# Mutating a nanobody against a nematode peptidase

Our target is the peptidase C1A papain C-terminal domain-containing protein from Meloidogyne incognita.

Here is the target sequence, possibly a single domain: MALTSVGTLGGEANIKSQLENGPVSAAFVVYEDFNAYTDGVYRHVTGKVKGGHAVVIVGYGTATCNGEKVPFWIIRNSWGPKWGKGGFFYIRRGKDECNIETRGIAYATPKI

And here is the starting nanobody, numbered sequentially along the chain: QVQLVETGGGLVQAGGSLRLSCAASGNGFSTYSMGWYRQAPGKQRELVAAIMRSGEMLYADSVQGRFTISRDNAKNAVYLQMNSLTPEDTAVYFCNAERRSSRLSSPYEDYWGQGTQVTVSS

Modelled complex:
Amino acid sequence: MALTSVGTLGGEANIKSQLENGPVSAAFVVYEDFNAYTDGVYRHVTGKVKGGHAVVIVGYGTATCNGEKVPFWIIRNSWGPKWGKGGFFYIRRGKDECNIETRGIAYATPKI
Amino acid sequence: QVQLVETGGGLVQAGGSLRLSCAASGNGFSTYSMGWYRQAPGKQRELVAAIMRSGEMLYADSVQGRFTISRDNAKNAVYLQMNSLTPEDTAVYFCNAERRSSRLSSPYEDYWGQGTQVTVSS
């Protein structure tokens, strides 16, 4: 069995790089307006902090809305397959939205 | 209950194009968010593109600029135009419809087609 180590460096660029090797553990600050998430790219607009929540970043992409490009992370939640988008949600990427790019970042790297 | 049937897959050379179609049966097509996902051998199913009820379009980074999702509510159909294909696009492509109701008694709905194979040869 190959040994692995744990990396914890955050930031958009490093997270994108680490996704080539597999999913990235993260956490984010949950605000009240997250409870109404149904689809689309989440961004906090209103409401107070509800707490922190651990999730998994599995990919990323870009949305187009009214001609505007909006980068996003693809996030696997742990609230079951009927929550959100089949158990997933999308959150703004590149602005450290709700600390998703800096809070609790962890990933495994192969050691040779 | 919504049923989804994908068509348009096949074998194509690298650099080529394909157009996938997904026909939906059932009522209320315009109220669903529609999407295309793909699964290559040995990999997990991943988002390719989605088009929300609002018209917002989401693309995975690996297909941005090459693939275009669209929907036709009058025909109950969603499409994926795939250009500049590479062997890494080889996968089974699945159509998805999903709707999340705000009413307490109307649960989340999630429907999948059977998939259509896309093979891109070098």

Every structure and binding outcome that follows is computed, and none is measured.

## M52F

We begin in the binder's CDR2, where M52 rests against target D39, and we swap it for phenylalanine. M52F leaves the predicted hold on the target far looser than that of the starting design, our baseline. The variant has no reliable pose to inspect, but a rigid ring may not fit where methionine can bend. We keep M52.

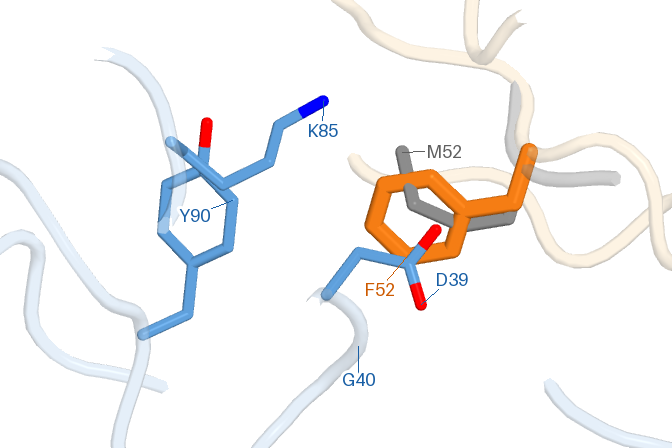
M52F, with the old side chain gray, the new one orange, and target D39, G40, K85 and Y90 blue. Throughout, dashed lines are the polar contacts of just the one model drawn; the text goes by what most predictions agree on, which may be fewer bonds.

## L58V

Also in CDR2, L58 lies against target A63, F72 and Y90, a largely hydrophobic patch of strand residues. What happens to predicted binding with valine here is that it drops sharply. No convincing complex emerges, perhaps because the shorter side chain cannot reach across the patch. Leucine stays.

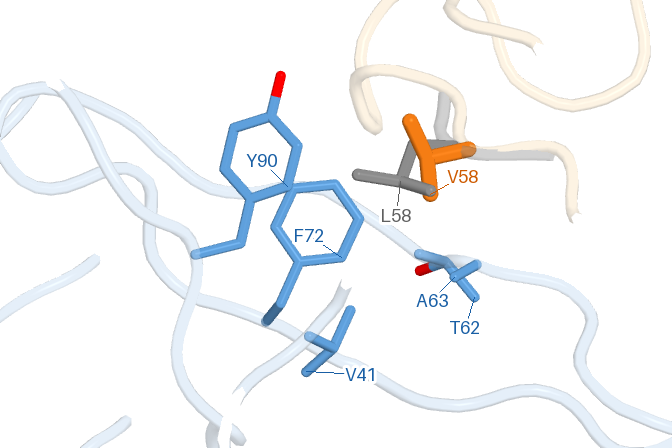
L58V beside target V41, T62, A63, F72 and Y90.

## L104G

Now to CDR3, where we remove the side chain of L104, a residue with no lasting target contact. L104G improves predicted binding and becomes the baseline. Glycine has no lasting contact either, so the contacts don't explain the gain. Possibly the loop settles more easily.

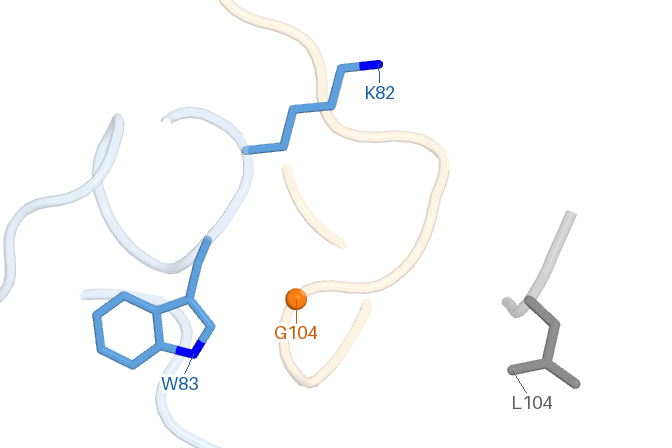
L104G near target K82 and W83, with the old binder overlaid on the new pose.

## E98H

Binder E98, in CDR3, leans on target K85 and forms a salt bridge with it. Changing it to histidine leaves the modelled grip far tighter than the baseline's, and we carry it forward.

H98 sits against target T38, D39 and K85 and hydrogen-bonds to the backbone of T38 and G84. Elsewhere, binder Y37 gains a hydrogen bond to target Y90, while binder Y108 loses its bond to target G86. Why give up a salt bridge? This site holds acidic D39 as well as basic K85, so a mostly neutral, polar ring probably suits it better than a negative charge.

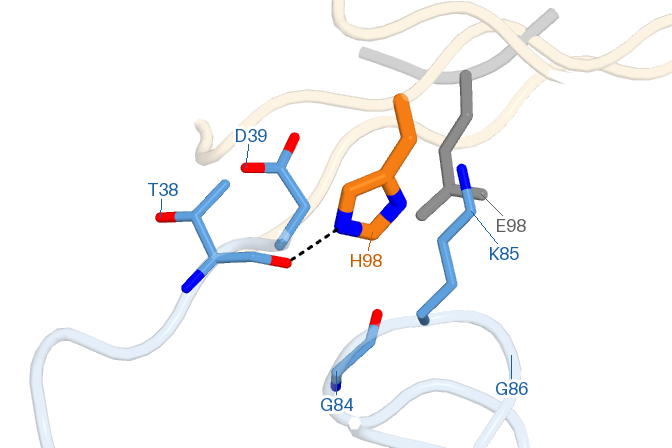
E98H among target T38, D39, G84, K85 and G86.

## G28N

Over in CDR1, G28 makes no persistent contact with the target. With asparagine there, predicted binding stays about where it was. N28 makes no such contact either, and is presumably too distant to matter. We retain glycine.

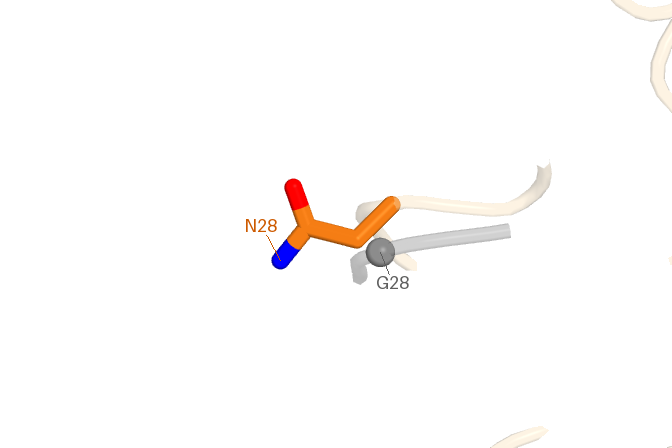
G28N, with no target residue near enough to draw.

## L58Y

Binder L58 now touches target V41 along with A63, F72 and Y90, and this variant makes it tyrosine. L58Y greatly weakens predicted binding, so the baseline stands.

The ring keeps those neighbours and adds target G40. But binder E56 comes away from target A63, and binder D61 loses a hydrogen bond to target Y60. The extra bulk seems to disturb the surrounding fit.

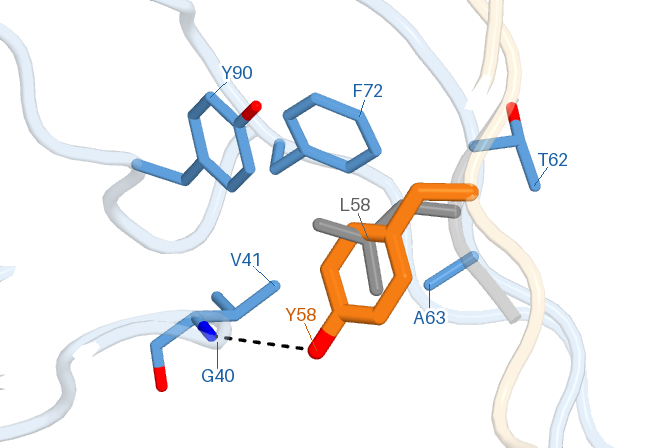
L58Y against target G40, V41, T62, A63, F72 and Y90.

## S102G

Back in CDR3, S102 has no steady partner on the target. Mutating it to glycine makes the computed hold tighter, and this is our new baseline.

G102 only grazes target A36 and T38. Binder H98 trades its hydrogen bond to target T38 for one to D39, and binder Y108 regains its bond to the target G86 backbone, though binder Y37 loses its bond to target Y90. The benefit may be indirect, with a more flexible loop reseating its other residues.

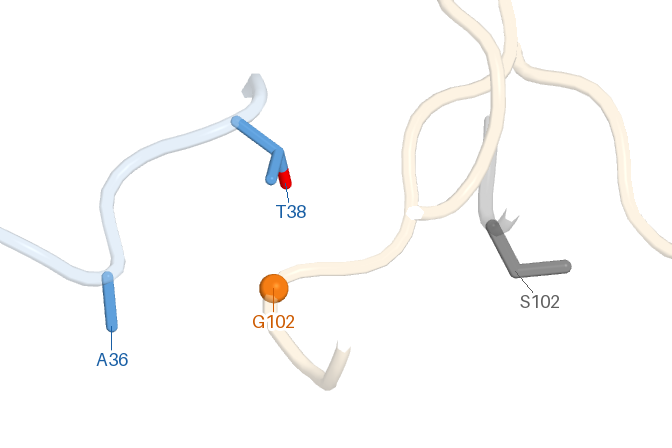
S102G near target A36 and T38, with the old binder overlaid on the new pose.

## L58I

Next, binder L58, still against target V41, A63, F72 and Y90, becomes its isomer, isoleucine. What happens to predicted binding? It falls steeply, and we keep leucine. There is no trustworthy pose, but since size and hydrophobicity hardly change, shape is the likely issue. Isoleucine, like valine, branches right next to the backbone.

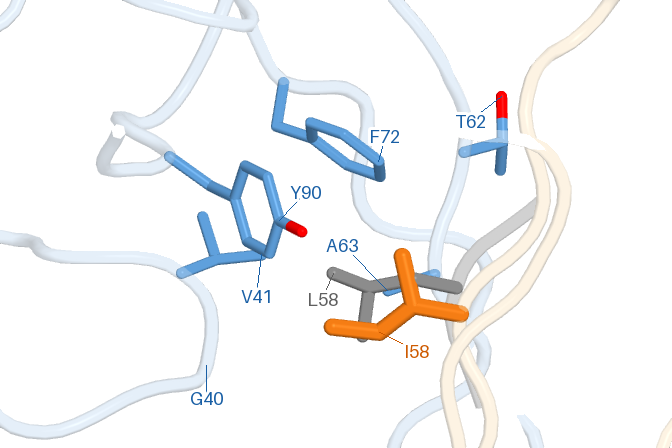
L58I beside target G40, V41, T62, A63, F72 and Y90.

## Y108E

In CDR3, Y108 rests on target K82 and hydrogen-bonds to the backbone of target G86. Replacing it with glutamate weakens predicted binding severely, and the mutation is dropped. E108 still bonds to G86 but loses the contact with K82, which suggests that the hydrogen bond alone cannot stand in for the ring.

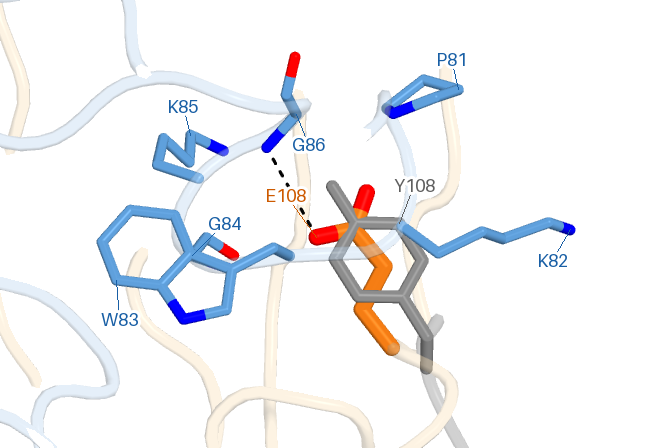
Y108E along the target loop from P81 to G86.

## D110G

Binder D110, also in CDR3, forms a salt bridge with target K85. Glycine here leaves the expected hold much looser than the baseline's, so aspartate stays.

G110 has no stable target contact, and the whole pose shifts. Binder Y37 moves off target K85 and onto F88, and binder L47 leaves target Y90. The salt bridge plausibly helps set the nanobody's orientation, although glycine could also unsettle the loop.

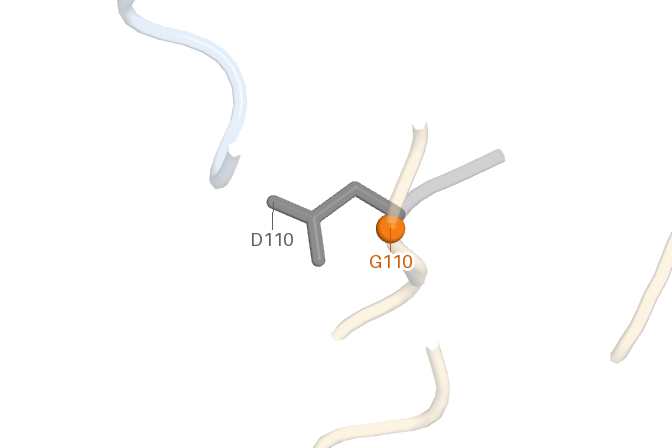
D110G, with the old binder overlaid on the new pose and no target residue near enough to draw.

## Y108Q

This variant puts glutamine in place of binder Y108, the partner of target K82 and G86. Predicted binding goes a long way down, and we keep tyrosine. Q108 touches target G84 and holds neither former partner. Glutamine is neutral, so the missing ring looks a better explanation at this position than charge.

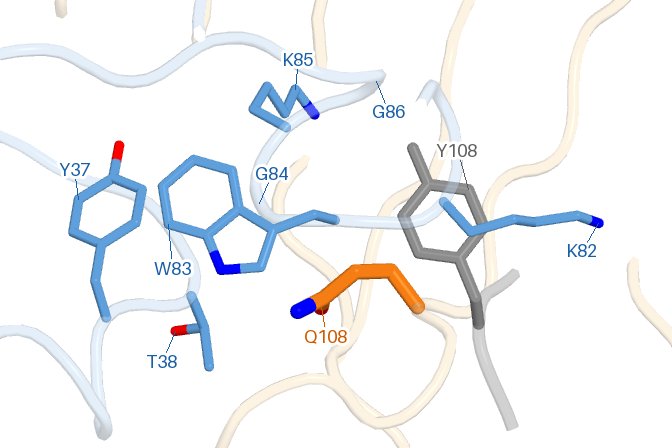
Y108Q with target Y37, T38 and K82 through G86.

## Y108D

Now the same tyrosine, with its contacts to target K82 and G86, becomes aspartate. Y108D greatly weakens modelled binding and is set aside. D108 touches target G84 and bonds to its backbone, while binder Y37 and N96 lose their contacts with target K85. Again, a smaller polar side chain seems unable to span this loop as tyrosine does.

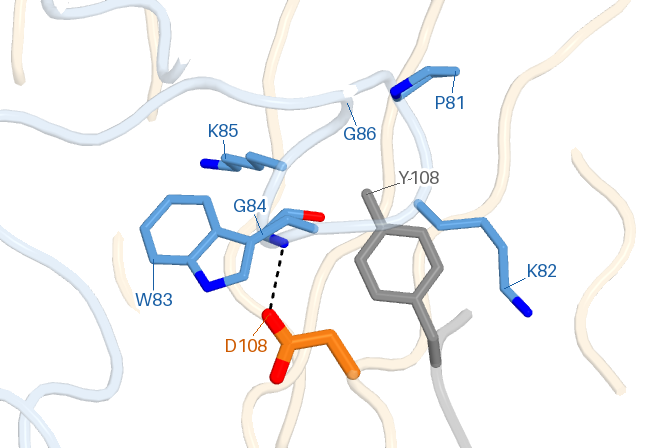
Y108D along target residues P81 to G86.

## N96E

At the base of CDR3, N96 hydrogen-bonds to target K85. Making it glutamate leaves the predicted grip looser, so the baseline keeps asparagine.

E96 does form a salt bridge with K85. But notice the cost: binder D110 loses its own bridge to that lysine, and binder Y37 loses contact with it too. The new charge appears to compete for a partner that is already well held.

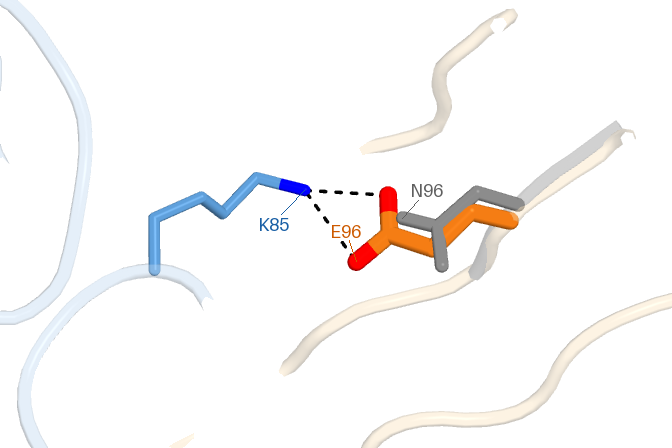
N96E beside target K85.

## R100W

Binder R100, in CDR3, lies against target T38 and hydrogen-bonds to the backbone of target K82. With tryptophan in its place, predicted binding more or less stays put.

W100 covers target T38, W83 and G84, but the bond to K82 goes, and binder M52 and M57 lose touch with target G40 and T64, respectively. Gains and losses may simply cancel. We stay with arginine.

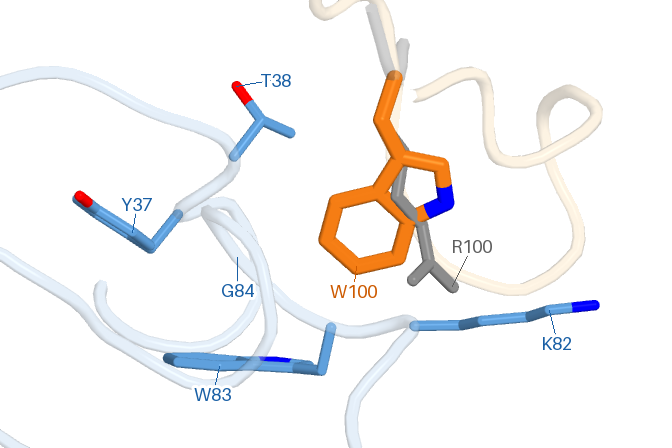
R100W among target Y37, T38, K82, W83 and G84.

## H98E

Binder H98 currently touches target D39 and K85, and hydrogen-bonds to D39 and the G84 backbone. Restoring glutamate, now with G102 present, sharply weakens predicted binding, so histidine remains. E98 recovers the salt bridge to K85 but engages neither D39 nor G84. That supports the idea that linking both target loops matters more than another charge pair.

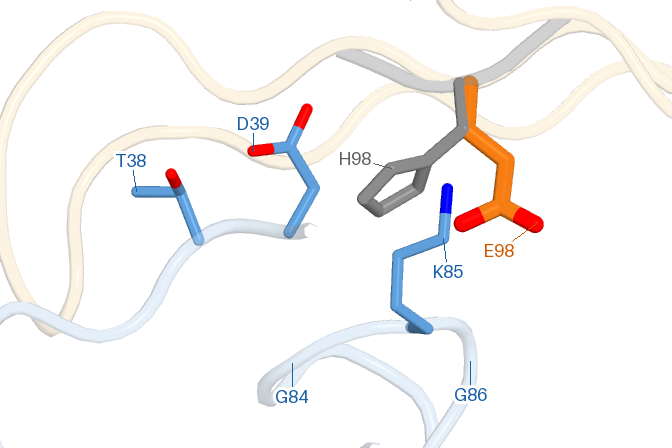
H98E among target T38, D39, G84, K85 and G86.

## Y59N

In CDR2, Y59 makes a backbone-to-backbone hydrogen bond with target T62. Asparagine here leaves the computed hold about as it was. N59 makes the same bond, presumably because it doesn't depend on the side chain. The baseline is unchanged.

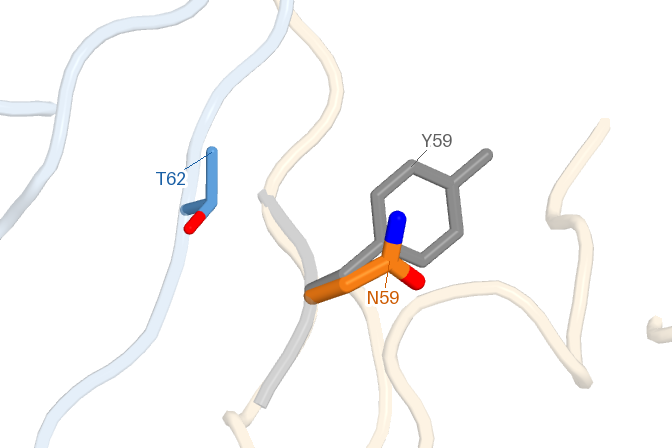
Y59N opposite target T62.

## H98D

This time binder H98, between target D39, G84 and K85, becomes aspartate. What predicted binding does is go down, and we keep histidine. Like glutamate, D98 forms a salt bridge with K85 and gives up the bonds to D39 and G84. Repulsion from D39 may penalize both acids, though the contacts don't show why aspartate costs less.

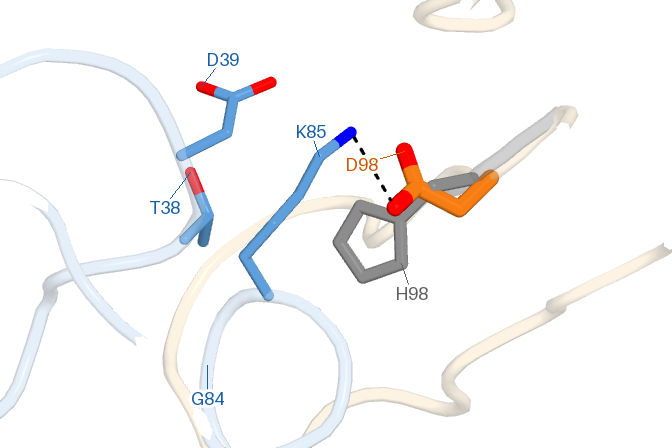
H98D among target T38, D39, G84 and K85.

## Y59I

Binder Y59, paired through its backbone with target T62, now becomes isoleucine. Y59I has essentially no effect on predicted binding and is not carried forward. The backbone bond persists, as it does with asparagine, so the main chain probably does the work here.

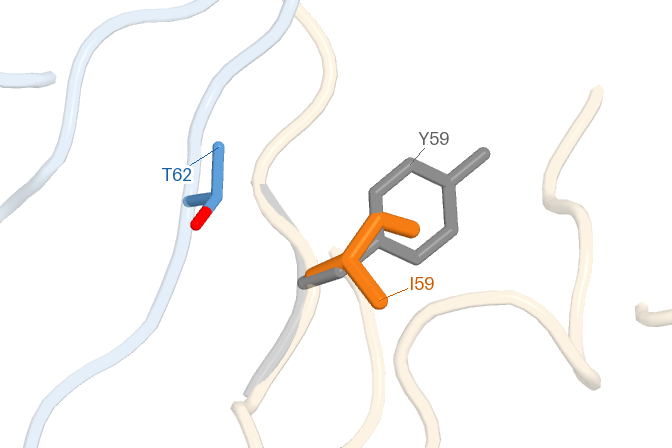
Y59I opposite target T62.

## E98H/S102G/L104G

The best design overall carries E98H/S102G/L104G. It has a confidently modelled interface and is predicted to bind far better than the starting nanobody.

Here is its sequence: QVQLVETGGGLVQAGGSLRLSCAASGNGFSTYSMGWYRQAPGKQRELVAAIMRSGEMLYADSVQGRFTISRDNAKNAVYLQMNSLTPEDTAVYFCNAHRRSGRGSSPYEDYWGQGTQVTVSS

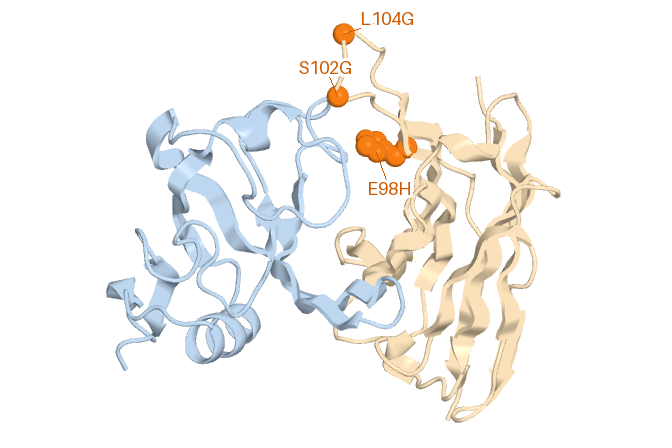
The whole final complex, with the target pale blue, the binder pale orange and E98H/S102G/L104G as orange spheres.

So what does this target want from a binder? Along its strands, the predictions favor backbone pairing beside closely fitted hydrophobic side chains. Binder M57, Y59 and D61 pair with target T64, T62 and Y60, and position 59 accepts quite different side chains. Binder L47 and L58 cover target F72 and Y90. Position 58 prefers leucine to valine, isoleucine or tyrosine, while position 52, against target D39 and G40, prefers flexible methionine to phenylalanine.

At the target's loops, the predictions favor histidine at binder position 98 to link target D39 with G84, and tyrosine at 108 to span target K82 and G86. Binder Y37, N96 and D110 surround target K85, with D110 supplying the negative charge. Arginine and tryptophan serve about equally at binder position 100, and glycine is favored at 102 and 104, perhaps for flexibility.

The changes to avoid, on these predictions, are an acid at binder position 96 or 98, a smaller polar residue at 108, and glycine at 110. Here, a new salt bridge does not make up for the contacts it displaces.